# Design review: an antibody Fv against a Nocardia nuclear transport factor 2 family protein

The starting design was an antibody Fv that sat across a helix of its target, a nuclear transport factor 2 family protein from Nocardia, and reached onto the neighbouring loops and strands.

Target sequence: MQQWLEGYESAWRTPGTAAVGELFADAAEYYVSPWAAPITGRAAIAAFWEAGRDGPDEPFTMTAELIAVDGDTAVARVGVEYLRDTPASWRDLWVLRFDHTGRCVRFEEWPFAPDQPDGQDHSAPPSTPK

Starting design: VH: QVQLVQSGAEVKKPGASVKVSCKASGYTVTDYAMHWVRQAPGQGLEWMGRIARRVEFTKYAPRLQDRVTMTRDTSTSTVYMELSSLRSEDTAVYYCARRRYKSLAYWGQGTTVTVSS VL: DVVMTQSPLSLPVTLGQPASISCKSSQSLVQSNHFAPLNWFQQRPGQSPRRLIYEVSKRSSGVPDRFSGSGSGTDFTLKISRVEAEDVGVYYCMQDNYLSSTFGQGTRLEIK

Predicted structure:
């Protein structure tokens, strides 16, 4: 499971999508949030990765810590810093399930940005002083 | 600095084809997808498709997929959009555009294509 | 296909006053790999489109801070806190997911 997390980071830094077949089972489900419908299957996941990366030089740092493992299920705490013109930082929980070959069959991302630090709705403009 | 320079204006008859070029500089043309967007006179922007970094992931807008082809010549750092079976409603300015930060940050100057009998 | 619907389509504004443009998607634009694929473009008369806002709320380099974007799910907004003469043009929202991309119809901003 820790090796899988390292493989994921390495694959995301590597041009192309060849590693998707090594990381994910054929019918794997890929959830970009708990509210999203899954991206299903290796071909769809590869297309998503291809479209989701700017180019070979997108700079970022990633940390991943396994915080729980129960049978074929793992939970990881992940931090990502994007080194853009406007820096962006993300904190994630990943809920992962693996098959007997060590490929991910379910990838579930719970992402949090600093401008949405809690579960409250901050989209309404502030209209009232204090 | 990224620059996208497009070919000149074209006048075509209905039923013909047009091939618009977009010469890329300031980056390696195979490292990024190239998008094509058109705009009919007085109308809004219409996404036509993208030629992906890996051509098997190329995607065309469903309304155009039977008539549009996008290709890349890496030796000249040039991307092409070809639209066949032209109609008068294909009269538009055609733009190439490239992403940065997962959104279309760089745009060509546009190529006017006029389809008239 | 995801349909992007803008309102209003025509927006006459007095100089120095705020402006607000709505963009609604036919499907939820749930954040995808940390970034929601909702962008805003400005097209000044006779020019190519220019990216203003990417990923819902991020200003492009060189865009004044009087421009701001917000929203989530299906409902997104571009705001201009104080309209200036140089803001005349057409504003487009765009969704840019891994399958396809679609623009809103455009909102023409004019000084009245």
């Amino acid at each position: 499971m820790q090796q899988w997390l390292e493989g994921y980071e390495s694959a995301w830094r590597t041009p192309g999508t060849a590693a998707v077949g090594e990381l994910f089972a054929d019918a794997a489900e890929y959830y970009v949030s708990p509210w999203a419908a899954p991206i299903t299957g290796r071909a769809a996941i590869a297309a998503f990765w291809e479209a989701g990366r700017d180019g070979p030089d997108e700079p970022f740092t990633m940390t991943a810590e396994l915080i729980a493992v129960d049978g074929d299920t793992a939970v990881a705490r992940v931090g990502v810093e994007y080194l853009r013109d406007t820096p962006a930082s993300w904190r994630d929980l990943w809920v992962l399930r693996f098959d007997h070959t060590g490929r991910c069959v379910r990838f579930e991302e719970w992402p949090f940005a600093p401008d949405q630090p809690d579960g409250q709705d901050h989209s309404a403009p502030p209209s009232t002083p204090k | 600095q990224v620059q996208l320079v497009q070919s000149g204006a074209e006048v075509k008859k209905p039923g013909a084809s047009v091939k618009v070029s977009c010469k890329a500089s300031g980056y390696t043309v195979t490292d990024y997808a190239m998008h094509w967007v058109r705009q009919a006179p007085g109308q809004g922007l219409e996404w036509m498709g993208r030629i992906a970094r890996r051509v098997e992931f190329t995607k065309y807008a469903p309304r155009l997929q039977d008539r549009v082809t996008m290709t890349r010549d890496t030796s000249t750092s040039t991307v092409y959009m070809e639209l066949s079976s032209l109609r008068s409603e294909d009269t538009a300015v055609y733009y190439c555009a490239r992403r940065r930060y997962k959104s279309l940050a760089y745009w060509g100057q546009g190529t006017t294509v006029t389809v008239s009998s | 296909d995801v349909v992007m619907t803008q309102s209003p389509l025509s927006l006459p504004v007095t100089l120095g006053q705020p402006a607000s443009i709505s963009c609604k998607s036919s499907q939820s634009l749930v954040q995808s790999n940390h970034f929601a694929p909702l962008n805003w473009f400005q097209q000044r008369p006779g020019q190519s489109p220019r990216r203003l806002i990417y990923e819902v709320s991020k200003r492009s380099s060189g865009v004044p801070d009087r421009f701001s974007g917000s929203g989530s799910g299906t409902d997104f907004t571009l705001k201009i806190s104080r309209v200036e003469a140089e803001d005349v043009g057409v504003y487009y929202c765009m969704q840019d997911n891994y399958l396809s991309s679609t623009f809103g119809q455009g909102t023409r901003l004019e000084i009245k």

All structures and effects on binding described here came from computation, not experiment. HC and LC mark the binder's heavy and light chains, and numbering is sequential along each chain.

HC Phe57 rested on target Ala46, Ala47 and Glu50 in the helix, and HC Arg53 paired with that glutamate. HC Tyr32, Tyr101 and Lys102 followed the target loop around Asp54. LC Tyr98 covered target Ile39, Ala47 and Phe48, while LC His34 reached target Tyr82, Asp92 and Glu109 on the strands.

## 1. HC R50Y

By prediction, HC R50Y rendered the binder far less potent than the starting design. HC Arg50 had only grazed target Ala51, and the candidate could not be placed reliably, so the contacts did not explain the loss.

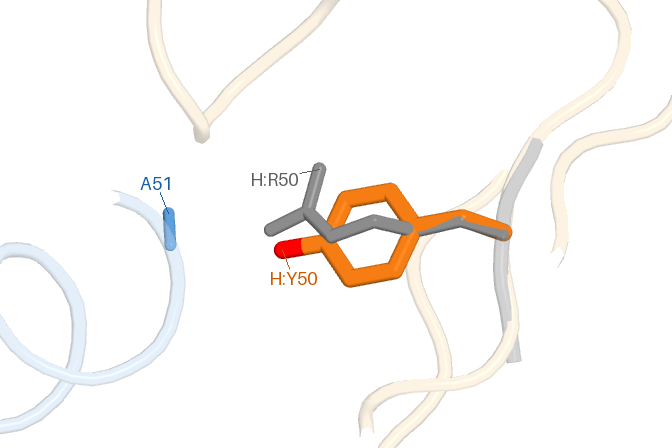
HC R50Y laid onto the earlier pose near target Ala51, with the old side chain gray, the new one orange and target residues blue. Only one of the repeated predictions is pictured each time, with dashes for its possible hydrogen bonds; some don't hold up in repeat predictions, and the text doesn't count them.

## 2. HC R53K + LC F35I

With HC R53K + LC F35I included, the binder was expected to track the starting design closely. HC Lys53 gave up the salt bridge to target Glu50 but hydrogen-bonded to the target backbone at Glu50, Arg53 and Asp54. LC Ile35 lost the phenylalanine's packing on target Tyr82, Arg84 and Ala88, and the pose shifted. Gains and losses may have cancelled, and neither substitution was kept.

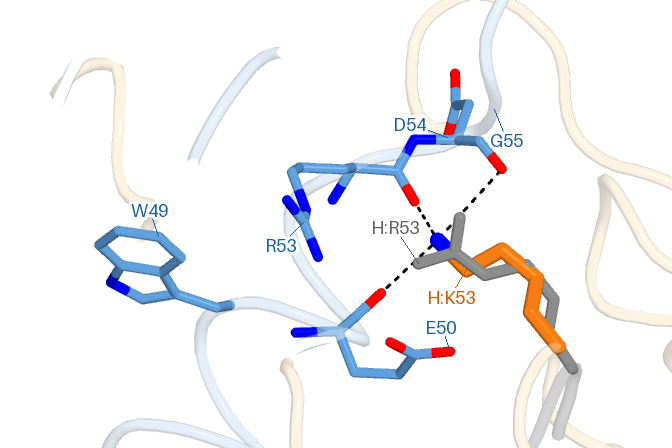
HC R53K beside target Glu50, Arg53 and Asp54.

## 3. HC R54E

When evaluated, HC R54E was predicted to bind more strongly than the start, and it became the working design. The arginine had merely brushed target Gly16 and Glu50. Glutamate packed against both and hydrogen-bonded to target Thr17 and, through its backbone, to Glu50. Elsewhere, HC Arg99 gained a salt bridge to target Asp54, while LC His34 left target Tyr82. The closer fit apparently outweighed the like charge of target Glu50.

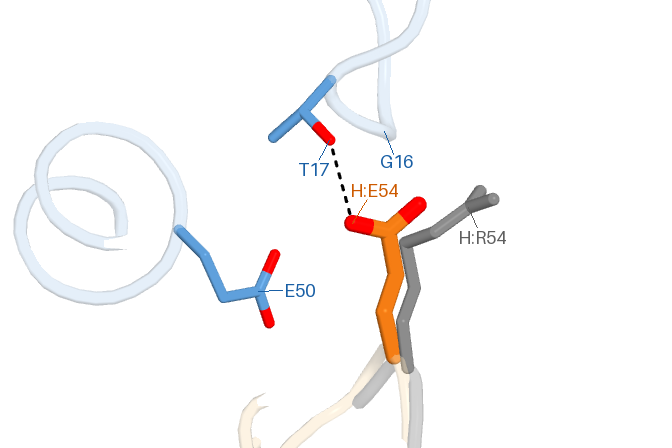
HC R54E with target Gly16, Thr17 and Glu50.

## 4. HC R98D + LC F35D

The HC R98D + LC F35D change badly hurt predicted binding. It removed a salt bridge to target Asp57 and a ring that had lain against target Tyr82, Arg84, Ala88 and Trp90. No dependable pose emerged. Repulsion between HC Asp98 and target Asp57 was plausible, but neither substitution was tested alone.

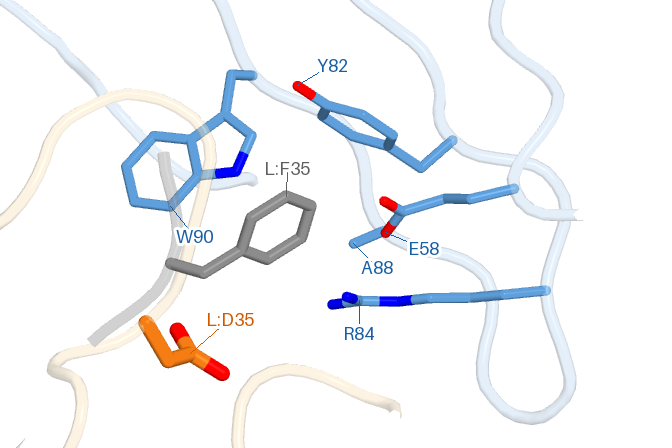
LC F35D with target Tyr82, Arg84, Ala88 and Trp90.

## 5. HC E54Q + LC F35D

The HC E54Q + LC F35D candidate probably bound less strongly, according to the model. HC Gln54 still touched target Gly16 and Glu50 but lost the hydrogen bond to Thr17. LC Asp35 found no lasting partner in place of the aromatic packing, and LC His34 lost its bond to target Asp92. Either substitution could have been responsible.

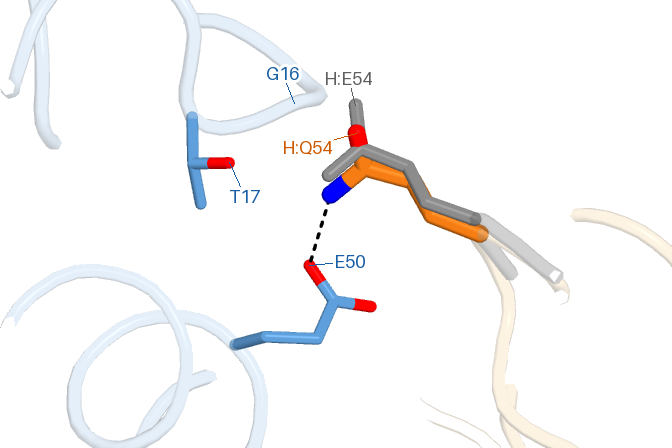
HC E54Q with target Gly16, Thr17 and Glu50.

## 6. HC E54H + LC S61H

Model output for HC E54H + LC S61H showed impaired binding. HC His54 kept the glutamate's packing and backbone hydrogen bond but, like glutamine, missed target Thr17. LC His61 lost only a faint contact with target Asp85. This suggested a role for the Thr17 bond without isolating it.

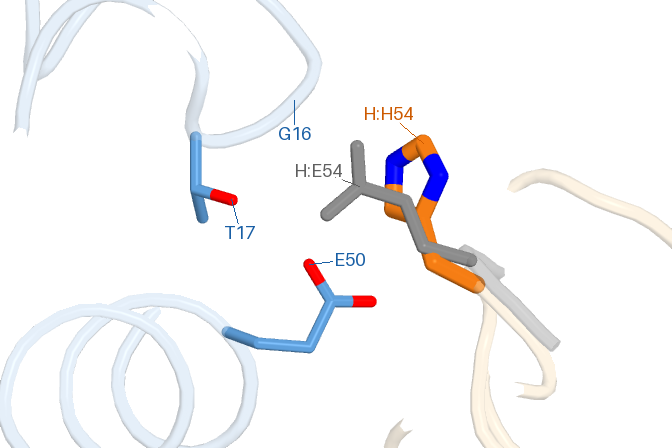
HC E54H with target Gly16, Thr17 and Glu50.

## 7. HC A52P + LC Y98V

HC A52P + LC Y98V was predicted to leave the binder less potent than the working design. LC Val98 stayed on the target helix at Ala47 and Phe48 and added Ala51, but no longer reached Ile39. HC Pro52, like the alanine, hardly met the target, yet neighbouring HC Arg53 lost its bonds to the target backbone. Both the shorter side chain and a proline-constrained loop may have contributed.

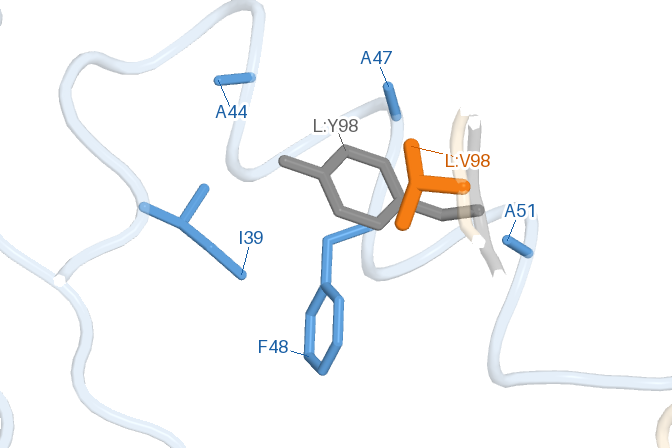
LC Y98V with target Ile39, Ala47, Phe48 and Ala51.

## 8. LC Q31Y

With LC Q31Y in place, computed binding stayed close to that of the working design. Glutamine had skimmed target Val32, Phe48 and Pro111, and tyrosine skimmed only Phe48. The larger ring found nothing substantial to rest on, and the candidate was set aside.

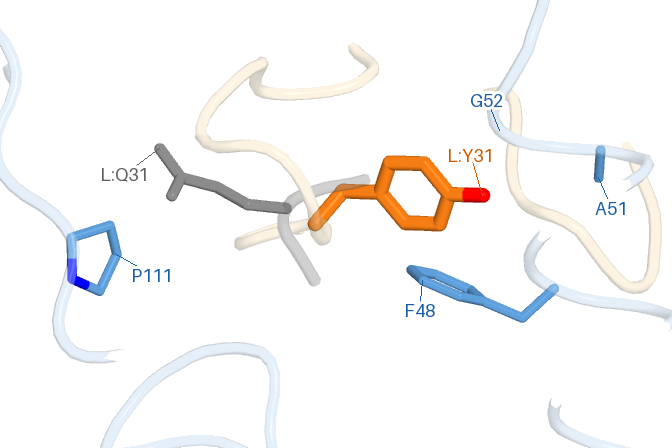
LC Q31Y near target Phe48 and Pro111.

## 9. HC Y32N

On evaluation, HC Y32N was predicted to bind more weakly than the working design. The CDR-H1 tyrosine had lain along the target loop from Asp54 to Asp57, hydrogen-bonding to the latter. Asparagine reached only target Asp54, and HC Lys102 lost its salt bridge to target Glu58. The ring's length and flat face seemed necessary to span this loop.

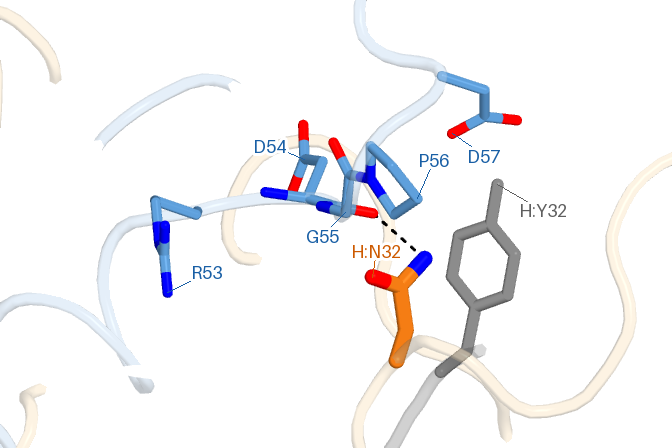
HC Y32N along target Asp54, Gly55, Pro56 and Asp57.

## 10. LC Q31Y + LC N33R

The LC Q31Y + LC N33R change helped predicted binding, and both substitutions joined the working design. In CDR-L1, Asn33 had rested on target Trp12 and Phe48. Arginine instead formed salt bridges with target Asp92 and Glu109, hydrogen-bonded to Tyr8 and Tyr82, and packed against Val80 and Trp90.

The pose shifted, with LC His34 taking over target Trp12 and Phe48 and LC Tyr31 meeting target Gln116. Because LC Q31Y alone had been neutral, arginine was the likely driver, its long cationic side chain suiting acids set among aromatic rings. The tyrosine may still have helped in the new pose.

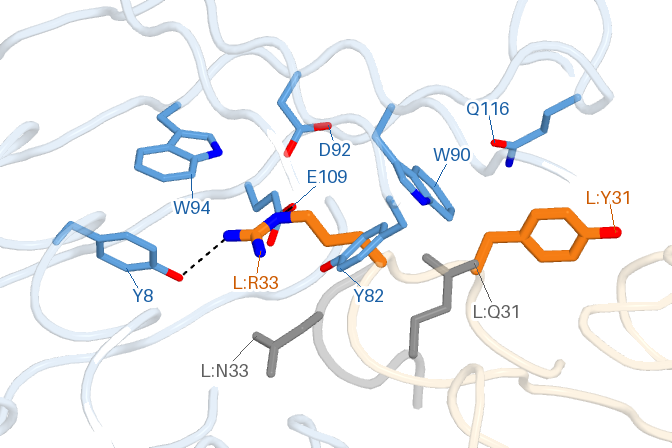
LC Q31Y + LC N33R with target Tyr8, Tyr82, Trp90, Asp92, Glu109 and Gln116.

## 11. LC V30F + LC A36S

The LC V30F + LC A36S candidate was expected to bind more strongly, and it became the working design. LC Val30 had touched only target Ala36, whereas phenylalanine also covered target Ser33 and Trp35. LC position 36 made no persistent contact before or after. Broader packing by the ring was the simplest explanation, although an indirect effect of the serine remained possible.

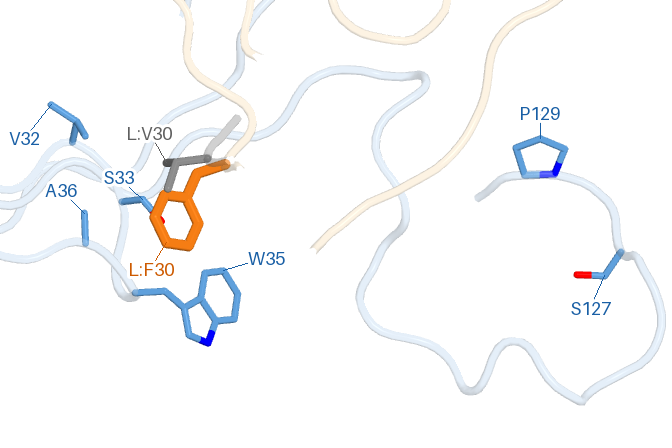
LC V30F against target Ser33, Trp35 and Ala36.

## 12. HC Y32D + LC S57D

For HC Y32D + LC S57D, the model returned impaired binding. HC Asp32 bonded to the backbone of target Gly55 but lost the tyrosine's packing and sat close to the like charge of target Asp54. LC Asp57 lost the serine's hydrogen bond to target Asp115. Both substitutions put acids where the former partners were acidic, a likely mismatch.

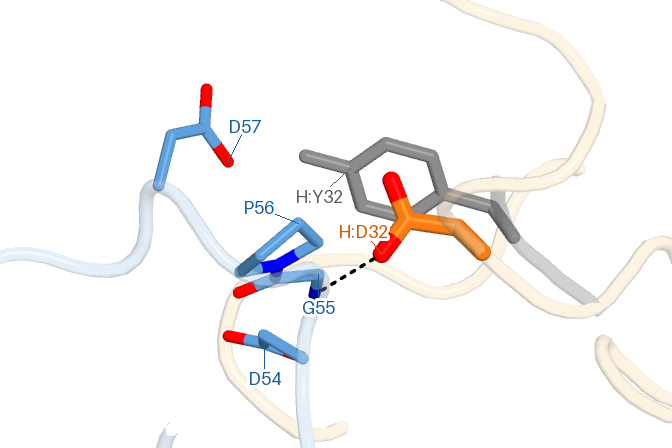
HC Y32D along target Asp54, Gly55, Pro56 and Asp57.

## 13. LC S32A + LC R33G

As modelled, LC S32A + LC R33G made the binder less potent than the working design. LC Ser32 had little contact to lose. Glycine, however, forfeited the arginine's salt bridges to target Asp92 and Glu109 and its hydrogen bonds to Tyr8 and Tyr82, which probably accounted for most of the decline.

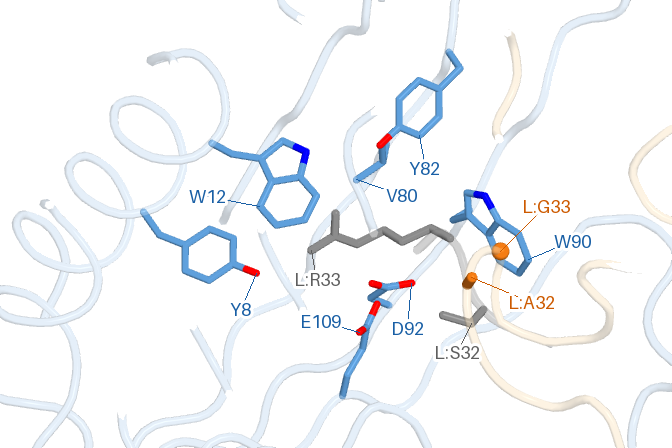
LC S32A + LC R33G with target Tyr8, Tyr82, Trp90, Asp92 and Glu109.

## 14. LC F30Q + LC Y98L

With LC F30Q + LC Y98L included, the binder was predicted to fall far short of the working design. LC Gln30 held target Ala36 but released Ser33 and Trp35. LC Leu98 kept target Phe48 and traded Ile39 for Ala51 and Gly52. LC Arg33 also lost its salt bridge to target Asp92, suggesting that one or both rings had helped to position it.

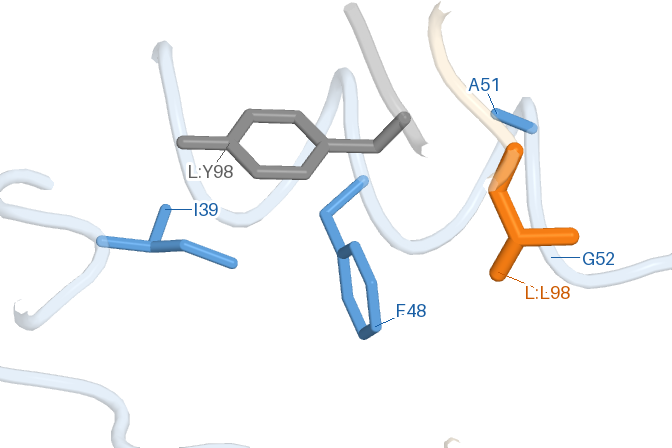
LC Y98L with target Ile39, Phe48, Ala51 and Gly52.

## 15. HC R100H + LC S32I

Evaluation of HC R100H + LC S32I gave weaker predicted binding than the working design. In CDR-H3, histidine lost the arginine's salt bridge to target Asp85 and only brushed Asp54 and Asp57. LC Ile32 gained packing on target Val32, but LC Phe30 left target Ser33 and LC Arg33 lost its bond to target Tyr8. The new contact apparently did not offset these losses.

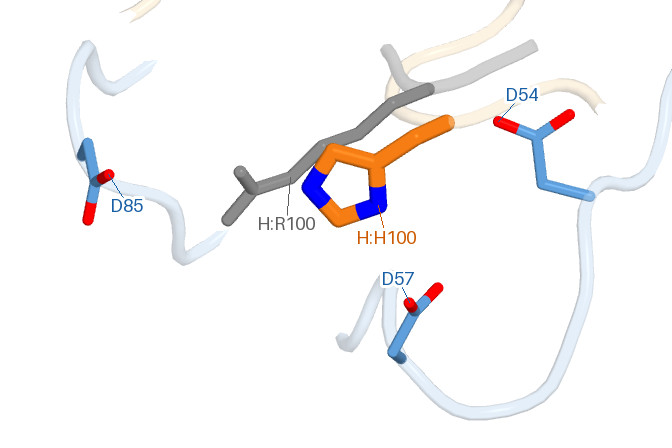
HC R100H with target Asp54, Asp57 and Asp85.

## The final design

The best design was candidate 11, carrying HC R54E + LC V30F + LC Q31Y + LC N33R + LC A36S. It was predicted to bind far better than the start, with a confidently modelled interface.

Final sequence: VH: QVQLVQSGAEVKKPGASVKVSCKASGYTVTDYAMHWVRQAPGQGLEWMGRIAREVEFTKYAPRLQDRVTMTRDTSTSTVYMELSSLRSEDTAVYYCARRRYKSLAYWGQGTTVTVSS VL: DVVMTQSPLSLPVTLGQPASISCKSSQSLFYSRHFSPLNWFQQRPGQSPRRLIYEVSKRSSGVPDRFSGSGSGTDFTLKISRVEAEDVGVYYCMQDNYLSSTFGQGTRLEIK

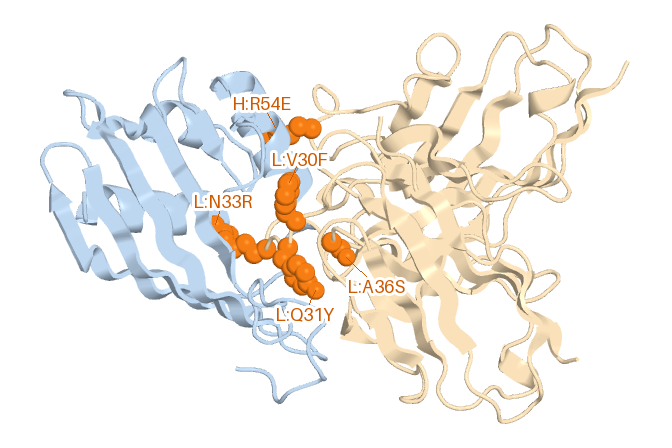
The final complex, with the target pale blue, the binder pale orange and side chains that differ from the start as orange spheres.

## What this target wants

On the light chain, the predictions favored arginine at LC 33, reaching target Asp92 and Glu109. They also favored aromatic rings at LC 30, against the target's Trp35 loop, and at LC 98, across target Ile39 and Phe48, although that evidence came from paired substitutions.

On the heavy chain, they favored tyrosine at HC 32 along the target's Asp54 to Asp57 loop. Glutamate was preferred at HC 54, though its bond to target Thr17 did not persist in the final design. HC Arg50, Arg100 and Lys102 ended up paired with target Glu50, Asp85 and Glu58, respectively.

The predictions argued against candidates that replaced the arginines at HC 50, 98 or 100, shrank the rings at HC 32, LC 30 or LC 98, or put aspartate at HC 32, LC 35 or LC 57. Overall, they favored long basic side chains for this target's acids, supported by broad aromatic packing.